Researcher: The target is small ribosomal subunit protein uS11, from the Microgenomates group.

Target sequence: MAKTRQTKNKKVVKKNLRSVPKGRLYVTATFNTTLVSVTDDQGNVLCWSTAGEAGFSGSRKSTPYAATITVENAINKARVFGMSSMDVFIKGPGPGRDVALRVLKAQGVRVGMIADMTPDPHNGTRPRKAKHNK

Starting binder: SEPEEARRRLRRRIARAFRNYRRQVASIREELGPEADPGEVAELIEMAREIGEFNLRVILAEQ

The predicted pose of the binder on its target:
């Protein structure tokens, strides 16, 4: 039987190295764990990481250190796309926001917009309504 | 025609968003394996769904 190798090797033509210089980093956290997802600017998921994937278990999944490693893993996966700039979207009360910003700065990734994904039940959800510069 | 082509592009983006969500869910289940707490798995899946819904909102708002 003819072997199928000949065409599978040619799929190198469909490179995973397409350039995505600007993307989005989604950091979602609960009291139990952290999920980080990376997309392009159209919302197509490119890669993701969790605290469990990073090797943490139990209550350690929600620690700042676990979140740091989770964000680092996601950004490392995103490197194959040449991503140099990210908008950051954060959901949840955990340490994810400060951690995400610190890791992005350390990795040399430019931070664009930072926003909370969660419908905020209380606290000025809009830019200060009185801050229209008049 | 241009209107039909724009509609097809939108449908493809929406379909891709759902496919990406499903792929992320499958990966979460596979990587966590049988030792994962079912409640924790459900929580991660819900978090992935929220990301997908936000992305879908962005796609629709760009119309």
């Amino acid at each position: 039987m003819a072997k199928t190798r000949q065409t599978k090797n040619k799929k190198v033509v469909k490179k995973n190295l397409r350039s995505v210089p600007k993307g989005r980093l989604y950091v979602t956290a609960t009291f139990n764990t952290t999920l980080v997802s990376v997309t392009d600017d159209q919302g197509n998921v490119l890669c993701w990481s969790t605290a469990g994937e990073a090797g943490f278990s139990g209550s350690r999944k929600s620690t700042p250190y676990a979140a740091t490693i989770t964000v680092e893993n996601a950004i490392n996966k995103a490197r194959v796309f040449g991503m140099s700039s990210m908008d950051v979207f954060i959901k949840g009360p955990g340490p994810g926001r400060d951690v995400a910003l610190r890791v992005l700065k350390a990795q040399g990734v430019r931070v664009g917009m930072i926003a909370d994904m969660t419908p905020d039940p209380h606290n000025g959800t809009r830019p200060r309504k009185a801050k229209h510069n008049k | 025609s241009e209107p039909e082509e724009a509609r097809r592009r939108l449908r493809r983006r929406i379909a891709r968003a759902f496919r990406n969500y499903r792929r992320q869910v499958a990966s979460i289940r596979e990587e966590l394996g049988p030792e994962a707490d079912p409640g924790e798995v459900a929580e991660l899946i819900e978090m992935a769904r929220e990301i997908g819904e936000f992305n879908l909102r962005v796609i629709l708002a760009e119309q």

Modeller: Every structure and outcome here comes from computation, and no affinity is measured.

Researcher: In the first step, how would Ala42Arg+Met47Phe change the interaction? Both sit in binder helix 2, where Ala42 has no steady contact and Met47 lies against the target's Thr28, Ala29, Thr30, Thr34 and Leu35.

Modeller: It likely wouldn't change the predicted binding, so the starting design remains the incumbent. Arg42 finds no partner. The pose shifts, Phe47 reaches the target's Tyr26 and Ser37, and binder Glu43 loses its hydrogen bonds. Gains and losses may cancel.

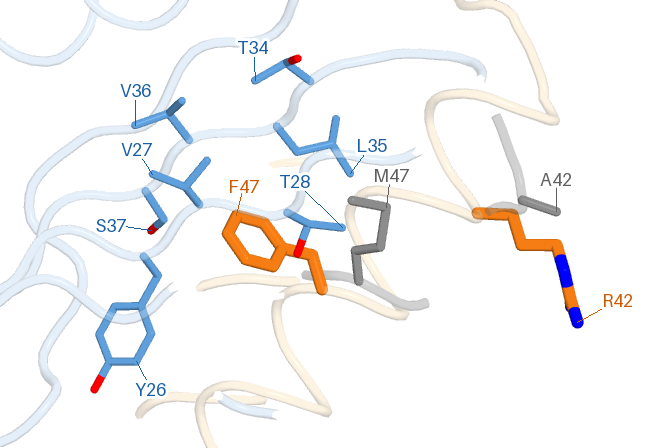
Ala42Arg+Met47Phe with target Tyr26, Thr28 and Leu35; close-ups show old side chains in gray, new ones in orange and target residues in blue. Throughout, dashed lines are the polar contacts of just the one model drawn; the text follows the consensus of the predictions, so the two can differ.

Researcher: Is Glu31Gly+Glu40Lys+Ile51Phe harmful or helpful? On the target, Glu31 touches Trp48, Glu40 pairs with Lys61, and Ile51 meets Tyr26, Thr28 and Met117.

Modeller: Neither, apparently, in the predictions, and the incumbent stays. Gly31 loses contact and Lys40 faces a like charge. Phe51 keeps target Tyr26 and adds Ser37, Thr39 and Val45, which may compensate.

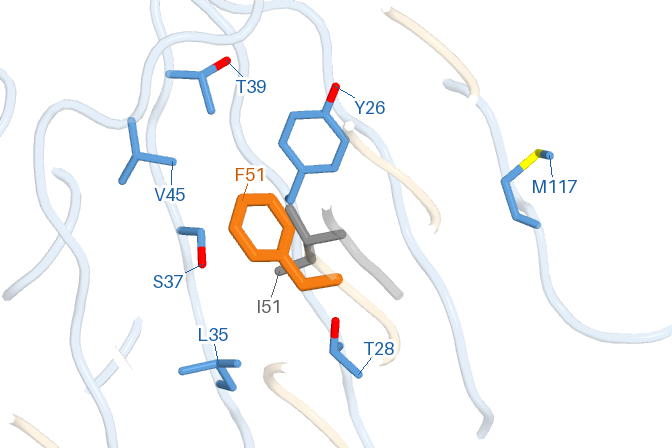
Ile51Phe with target Tyr26, Ser37, Thr39 and Val45.

Researcher: With Arg13Ala+Glu31Met, does the binder become less sticky? In helix 1, Arg13 has no steady partner, while Glu31 touches target Trp48 near the similarly charged Glu53.

Modeller: No, it is predicted to be about equally sticky, and isn't kept. Ala13 makes no contact, and Met31 rests on both target residues. Removing that repulsion seems to buy little.

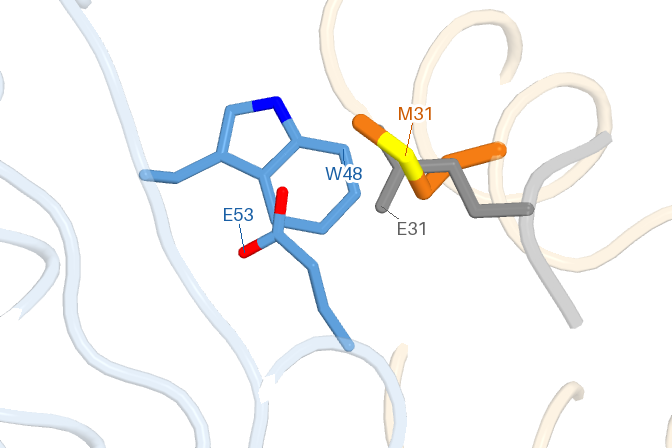
Glu31Met with target Trp48 and Glu53.

Researcher: What verdict would you give Ala36Asp+Leu44Thr? Ala36 is a loop residue without steady contact, and Leu44, in helix 2, touches target Thr50.

Modeller: Neutral; predicted binding is flat and the incumbent stands. Asp36 stays unengaged, and Thr44 moves to target Leu35, plausibly an even trade.

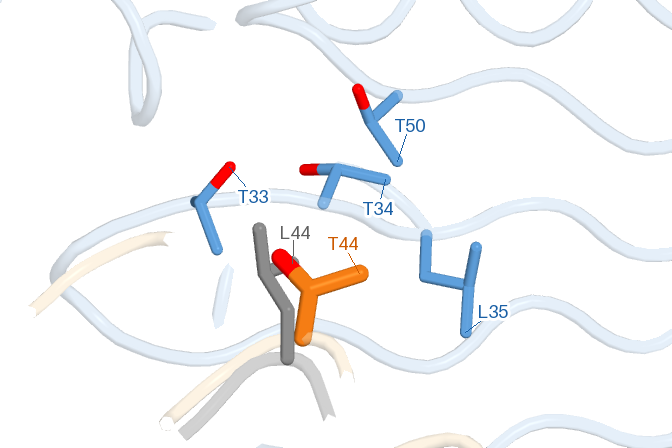
Leu44Thr with target Leu35 and Thr50.

Researcher: How would Glu43Lys+Ile51Glu change things? Glu43 hydrogen-bonds to target Thr30 and Asn32, and Ile51 lies against target Tyr26, Thr28 and Met117.

Modeller: It is predicted to weaken binding, so it is dropped. No reliable pose emerges, leaving the new contacts unknown. Lysine cannot accept hydrogen bonds as glutamate does, and a charge at 51 would be costly to bury; either could be responsible.

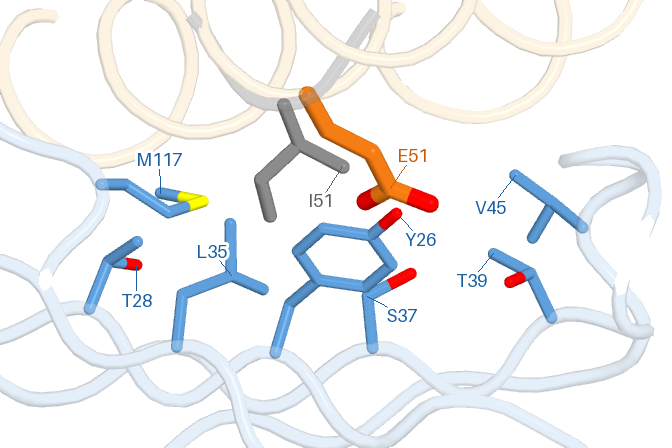
Ile51Glu, laid onto the earlier pose, with target Tyr26, Thr28 and Met117.

Researcher: Is Asn20Ser harmful or helpful? Asn20, in helix 1, only grazes the target's Gly43, Asn44 and Val45.

Modeller: Helpful, apparently, with a large predicted gain, and it becomes the incumbent. Ser20 settles against Asn44 and Val45 and hydrogen-bonds to the Val45 backbone. Binder Arg13 also bonds to the backbone of target Gln42. A short hydroxyl side chain probably lets the helix sit snugly along this loop.

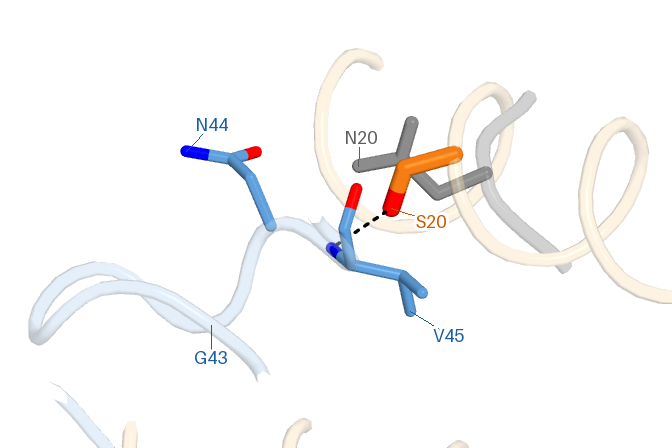
Asn20Ser with target Gly43, Asn44 and Val45.

Researcher: With Tyr21His+Glu35Arg, does the binder become less sticky? In helix 1, Tyr21 brushes target Val45 and Glu35 has no steady contact.

Modeller: No, it is predicted to become stickier, and both substitutions carry forward. His21 rests on Val45 and hydrogen-bonds to the backbone of target Gly43, while Arg35 stays unengaged. That suggests histidine contributes, though this step cannot separate them.

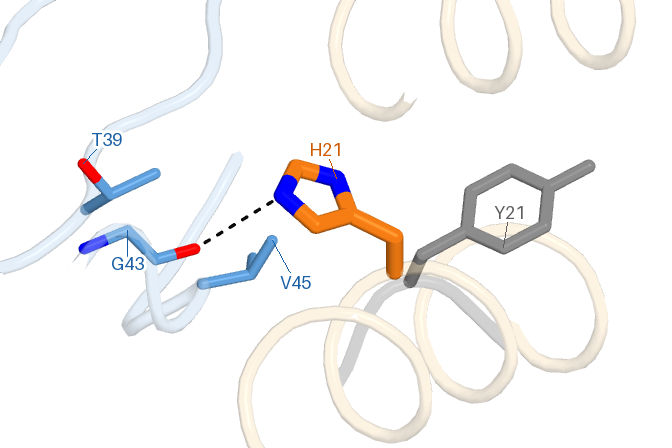
Tyr21His with target Gly43 and Val45.

Researcher: What is your verdict on Gln24Met+Leu44Thr? Gln24, in helix 1, hydrogen-bonds to target Ser37 and touches Val45 and Trp48. Leu44 now meets target Thr33 and Thr50.

Modeller: Favourable; predicted binding goes up, giving a new incumbent. Met24 lies against Gln24's former partners, Thr44 meets target Leu35, and binder Ser27 gains a hydrogen bond to Trp48. Methionine plausibly suits the greasy valine and tryptophan surface, and Leu44Thr made no evident difference in its earlier pairing.

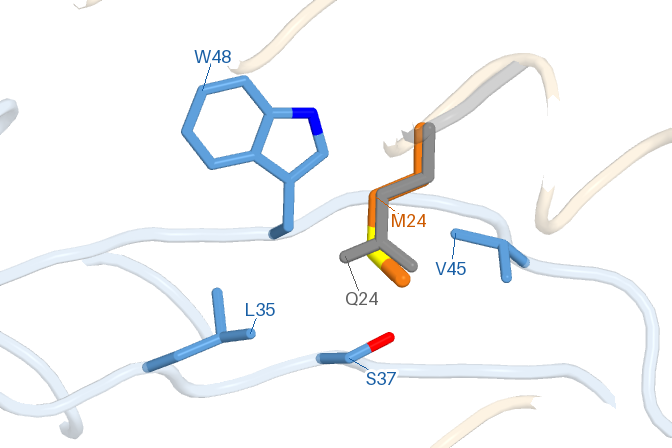
Gln24Met with target Ser37, Val45 and Trp48.

Researcher: How would Glu43Asn+Glu62Pro change the interaction? Glu43 bonds to target Thr30 and Asn32, and Glu62, ending helix 2, now forms a salt bridge with target Arg24.

Modeller: It would weaken it greatly, by prediction, and is discarded. The shorter Asn43 keeps only the Thr30 bond, and Pro62 loses the bridge. Proline may also disturb the helix, since binder Val58 leaves target Phe89.

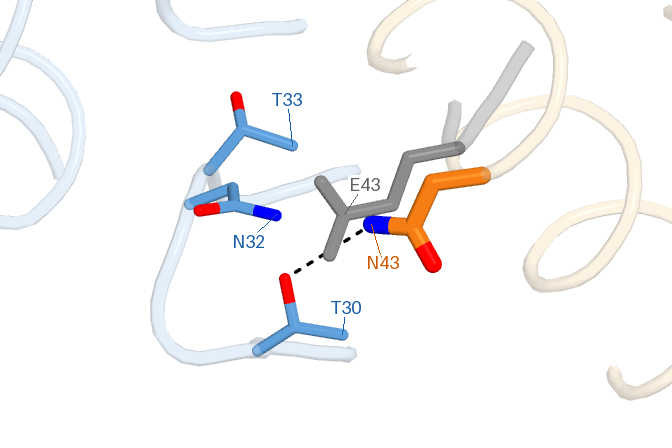
Glu43Asn with target Thr30, Asn32 and Thr33.

Researcher: Is Ser20Asn+Phe54Arg+Glu62Ala harmful or helpful? Ser20 holds target Asn44 and Val45, Phe54 in helix 2 covers target Phe89 and Met117, and Glu62 pairs with target Arg24.

Modeller: Harmful, apparently, with a large predicted loss, so the incumbent stays. Asn20 keeps the backbone bond but packs only against Asn44, and binder Arg13 loses its hold. Arg54 leaves Phe89, and Ala62 has no partner. Undoing the serine probably costs something, as may putting charge on a hydrophobic patch.

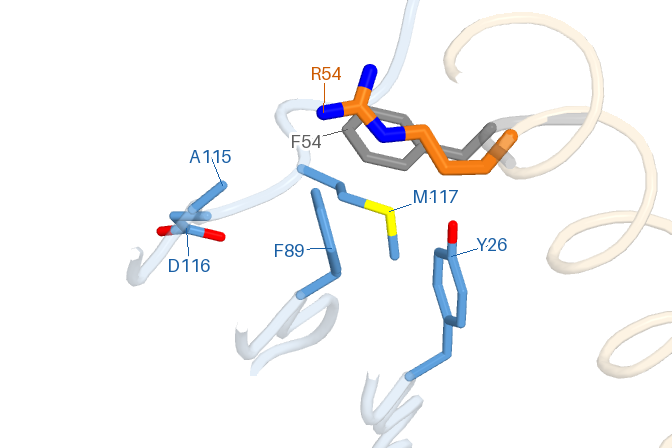
Phe54Arg with target Tyr26, Phe89 and Met117.

Researcher: Does Ala17His+Glu31Trp+Met47Asn make the binder less sticky? Ala17, in helix 1, nestles against target Gly43 and Asn44. Glu31 touches target Trp48, and Met47 spans the target from Thr28 to Leu35.

Modeller: Yes, far less sticky in the predictions, and it is rejected. His17 only skims Asn44, Trp31 moves to target Gly52 and Glu53, and Asn47 retains just Thr28 and Leu35. Crowding at 17 and lost hydrophobic reach at 47 are both plausible causes.

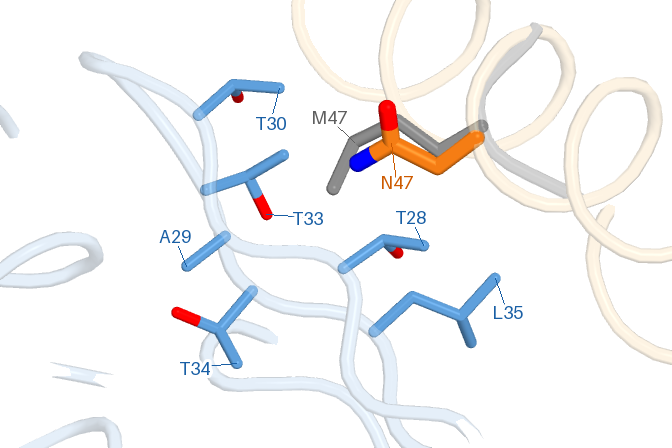
Met47Asn with target Thr28, Thr30 and Leu35.

Researcher: And your verdict on Ala17Ser+Asn55Ile+Val58Met? Ala17 sits against target Gly43 and Asn44. In helix 2, Asn55 hydrogen-bonds to target Tyr26 and Gly43, and Val58 touches target Phe89.

Modeller: Favourable; computed binding rises, and this becomes the incumbent. Ser17 bonds to the Gly43 backbone, Ile55 lies against Tyr26 and Gly43 without hydrogen bonds, and Met58 reaches target Arg24 as well as Phe89. Extra nonpolar coverage may explain it, but no substitution is isolated.

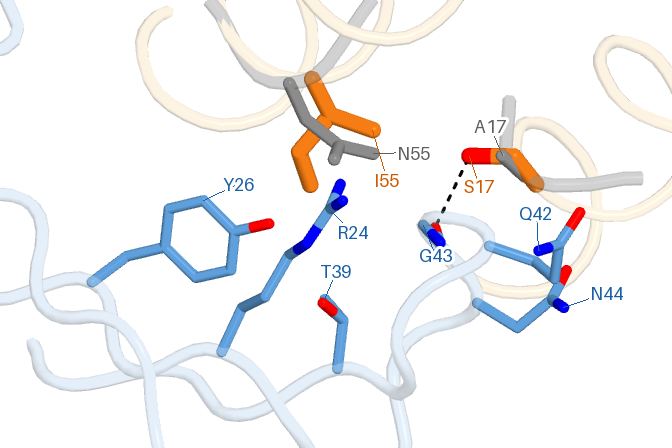
Ala17Ser+Asn55Ile with target Tyr26, Gly43 and Asn44.

Researcher: How would Ser17Ala+Ser27Glu+Thr44Leu change the interaction? On the target, Ser17 bonds to Gly43 and Asn44, Ser27 bonds to Trp48, and Thr44 touches Leu35.

Modeller: Predicted binding likely wouldn't change, and the incumbent stays. Ala17 keeps the backbone bond to Asn44, Glu27 still bonds to Trp48, and Leu44 returns to target Thr33 and Thr50. Neither Ser17's hydroxyl nor Thr44 seems essential.

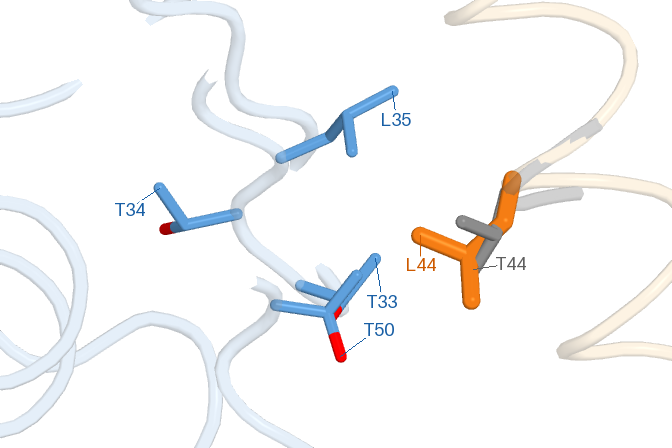
Thr44Leu with target Thr33, Leu35 and Thr50.

Researcher: Is Met58Glu+Ile59Met harmful or helpful? Met58 rests on target Arg24 and Phe89, while Ile59 grazes target Gln42.

Modeller: Harmful, apparently; predicted binding falls, so it isn't kept. Glu58 finds no steady partner despite the nearby arginine, and Met59 remains marginal. Lost nonpolar contact at 58 is the likelier cause.

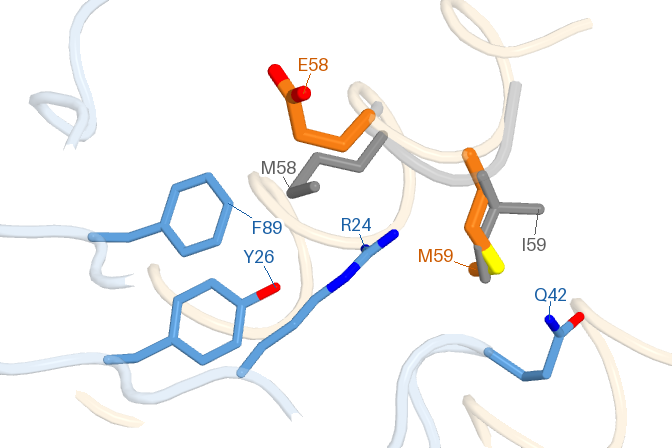
Met58Glu+Ile59Met with target Arg24, Gln42 and Phe89.

Researcher: With Ser27Glu+Ala36Asp, does the binder become less sticky? Ser27 bonds to target Trp48, and Ala36 has no steady contact.

Modeller: No, about equally sticky by prediction, leaving the incumbent in place. Glu27 preserves the bond, and Asp36 forms a salt bridge with target Lys61. A bridge from a loop may be too exposed to add much.

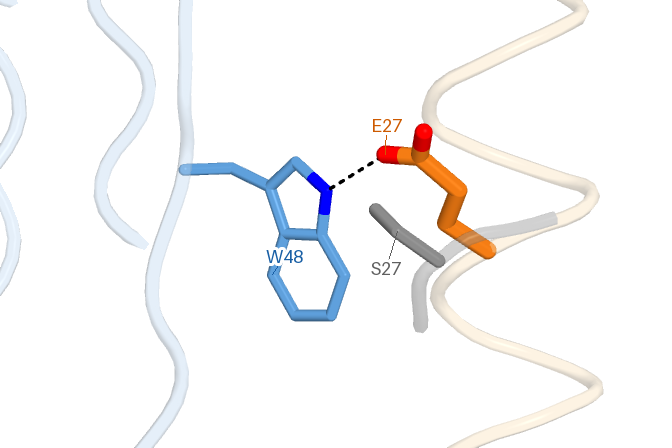
Ser27Glu with target Trp48.

Researcher: What verdict would you give Ser27Glu+Glu31Ala? Both old residues touch target Trp48, with Ser27 bonding to it and Glu31 lying near target Glu53.

Modeller: Neutral; modelled binding is flat, and the incumbent holds. Glu27 again keeps the bond, while Ala31 scarcely reaches the ring. Glu31's side chain seems dispensable.

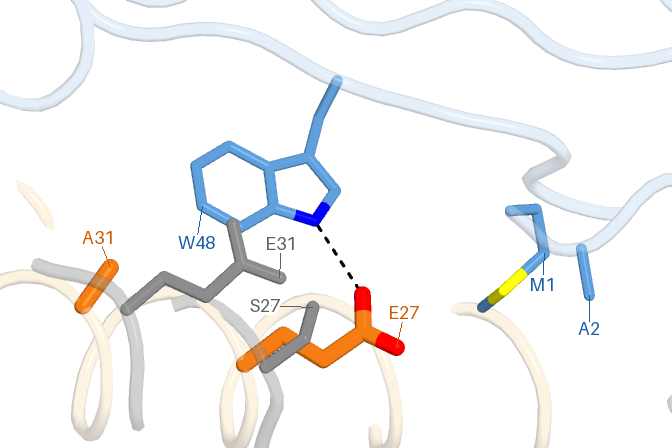
Ser27Glu+Glu31Ala with target Trp48.

Researcher: How would Ser20Gly+Arg35Lys+Ile59Val change the interaction? Ser20 holds target Asn44 and Val45, Arg35 brushes target Gly52 and Glu53, and Ile59 grazes target Gln42.

Modeller: It is expected to weaken it, and is dropped. Gly20 loses the hydrogen bond and hardly meets Val45, Lys35 has no steady contact, and Val59 stays marginal. Position 20 is the likeliest cause, suggesting that smallness alone is not enough there.

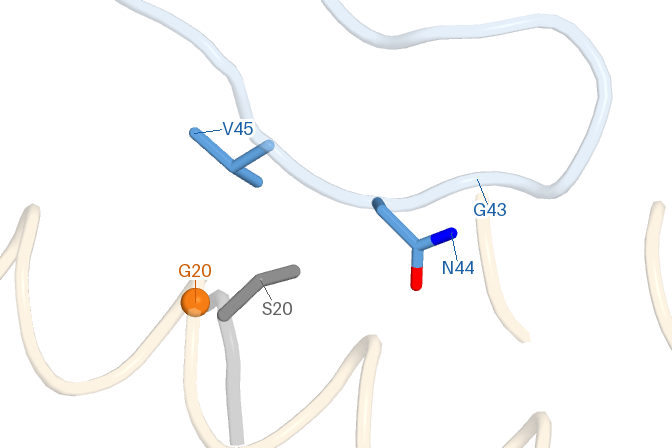
Ser20Gly with target Gly43, Asn44 and Val45.

Researcher: Which design comes out best overall?

Modeller: The incumbent carrying Ala17Ser+Asn20Ser+Tyr21His+Gln24Met+Glu35Arg+Leu44Thr+Asn55Ile+Val58Met. It is predicted to bind far better than the start, with a confidently modelled interface.

Final binder: SEPEEARRRLRRRIARSFRSHRRMVASIREELGPRADPGEVAETIEMAREIGEFILRMILAEQ

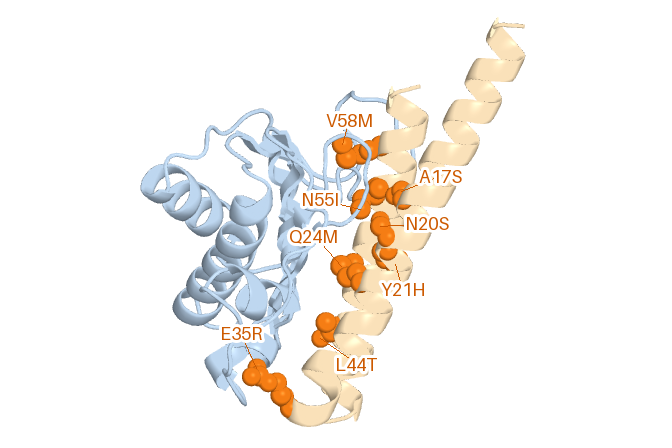
The whole final complex, with the target pale blue, the binder pale orange and side chains that differ from the start as orange spheres.

Researcher: What does this target want from a binder?

Modeller: In helix 1, the predictions favor serine at 20 against the target's Asn44 and Val45, the only gain traced to a single substitution. They also favor a small residue at 17, methionine at 24 against target Val45 and Trp48, and serine or glutamate at 27 to bond with Trp48.

In helix 2, they favor hydrophobic side chains at 47, 51, 54, 55 and 58, covering the target strands around Tyr26, Thr28, Leu35 and Phe89. Glutamates flank that patch, with 43 bonding to target Thr30 and Asn32, and 62 pairing with target Arg24. Binder positions 31, 36 and 44 look fairly tolerant.

The evidence on what to avoid comes from combined substitutions, but it points away from charge at 51, 54 or 58, a short polar residue at 47, bulk at 17, asparagine or glycine at 20, and loss of the glutamates at 43 and 62.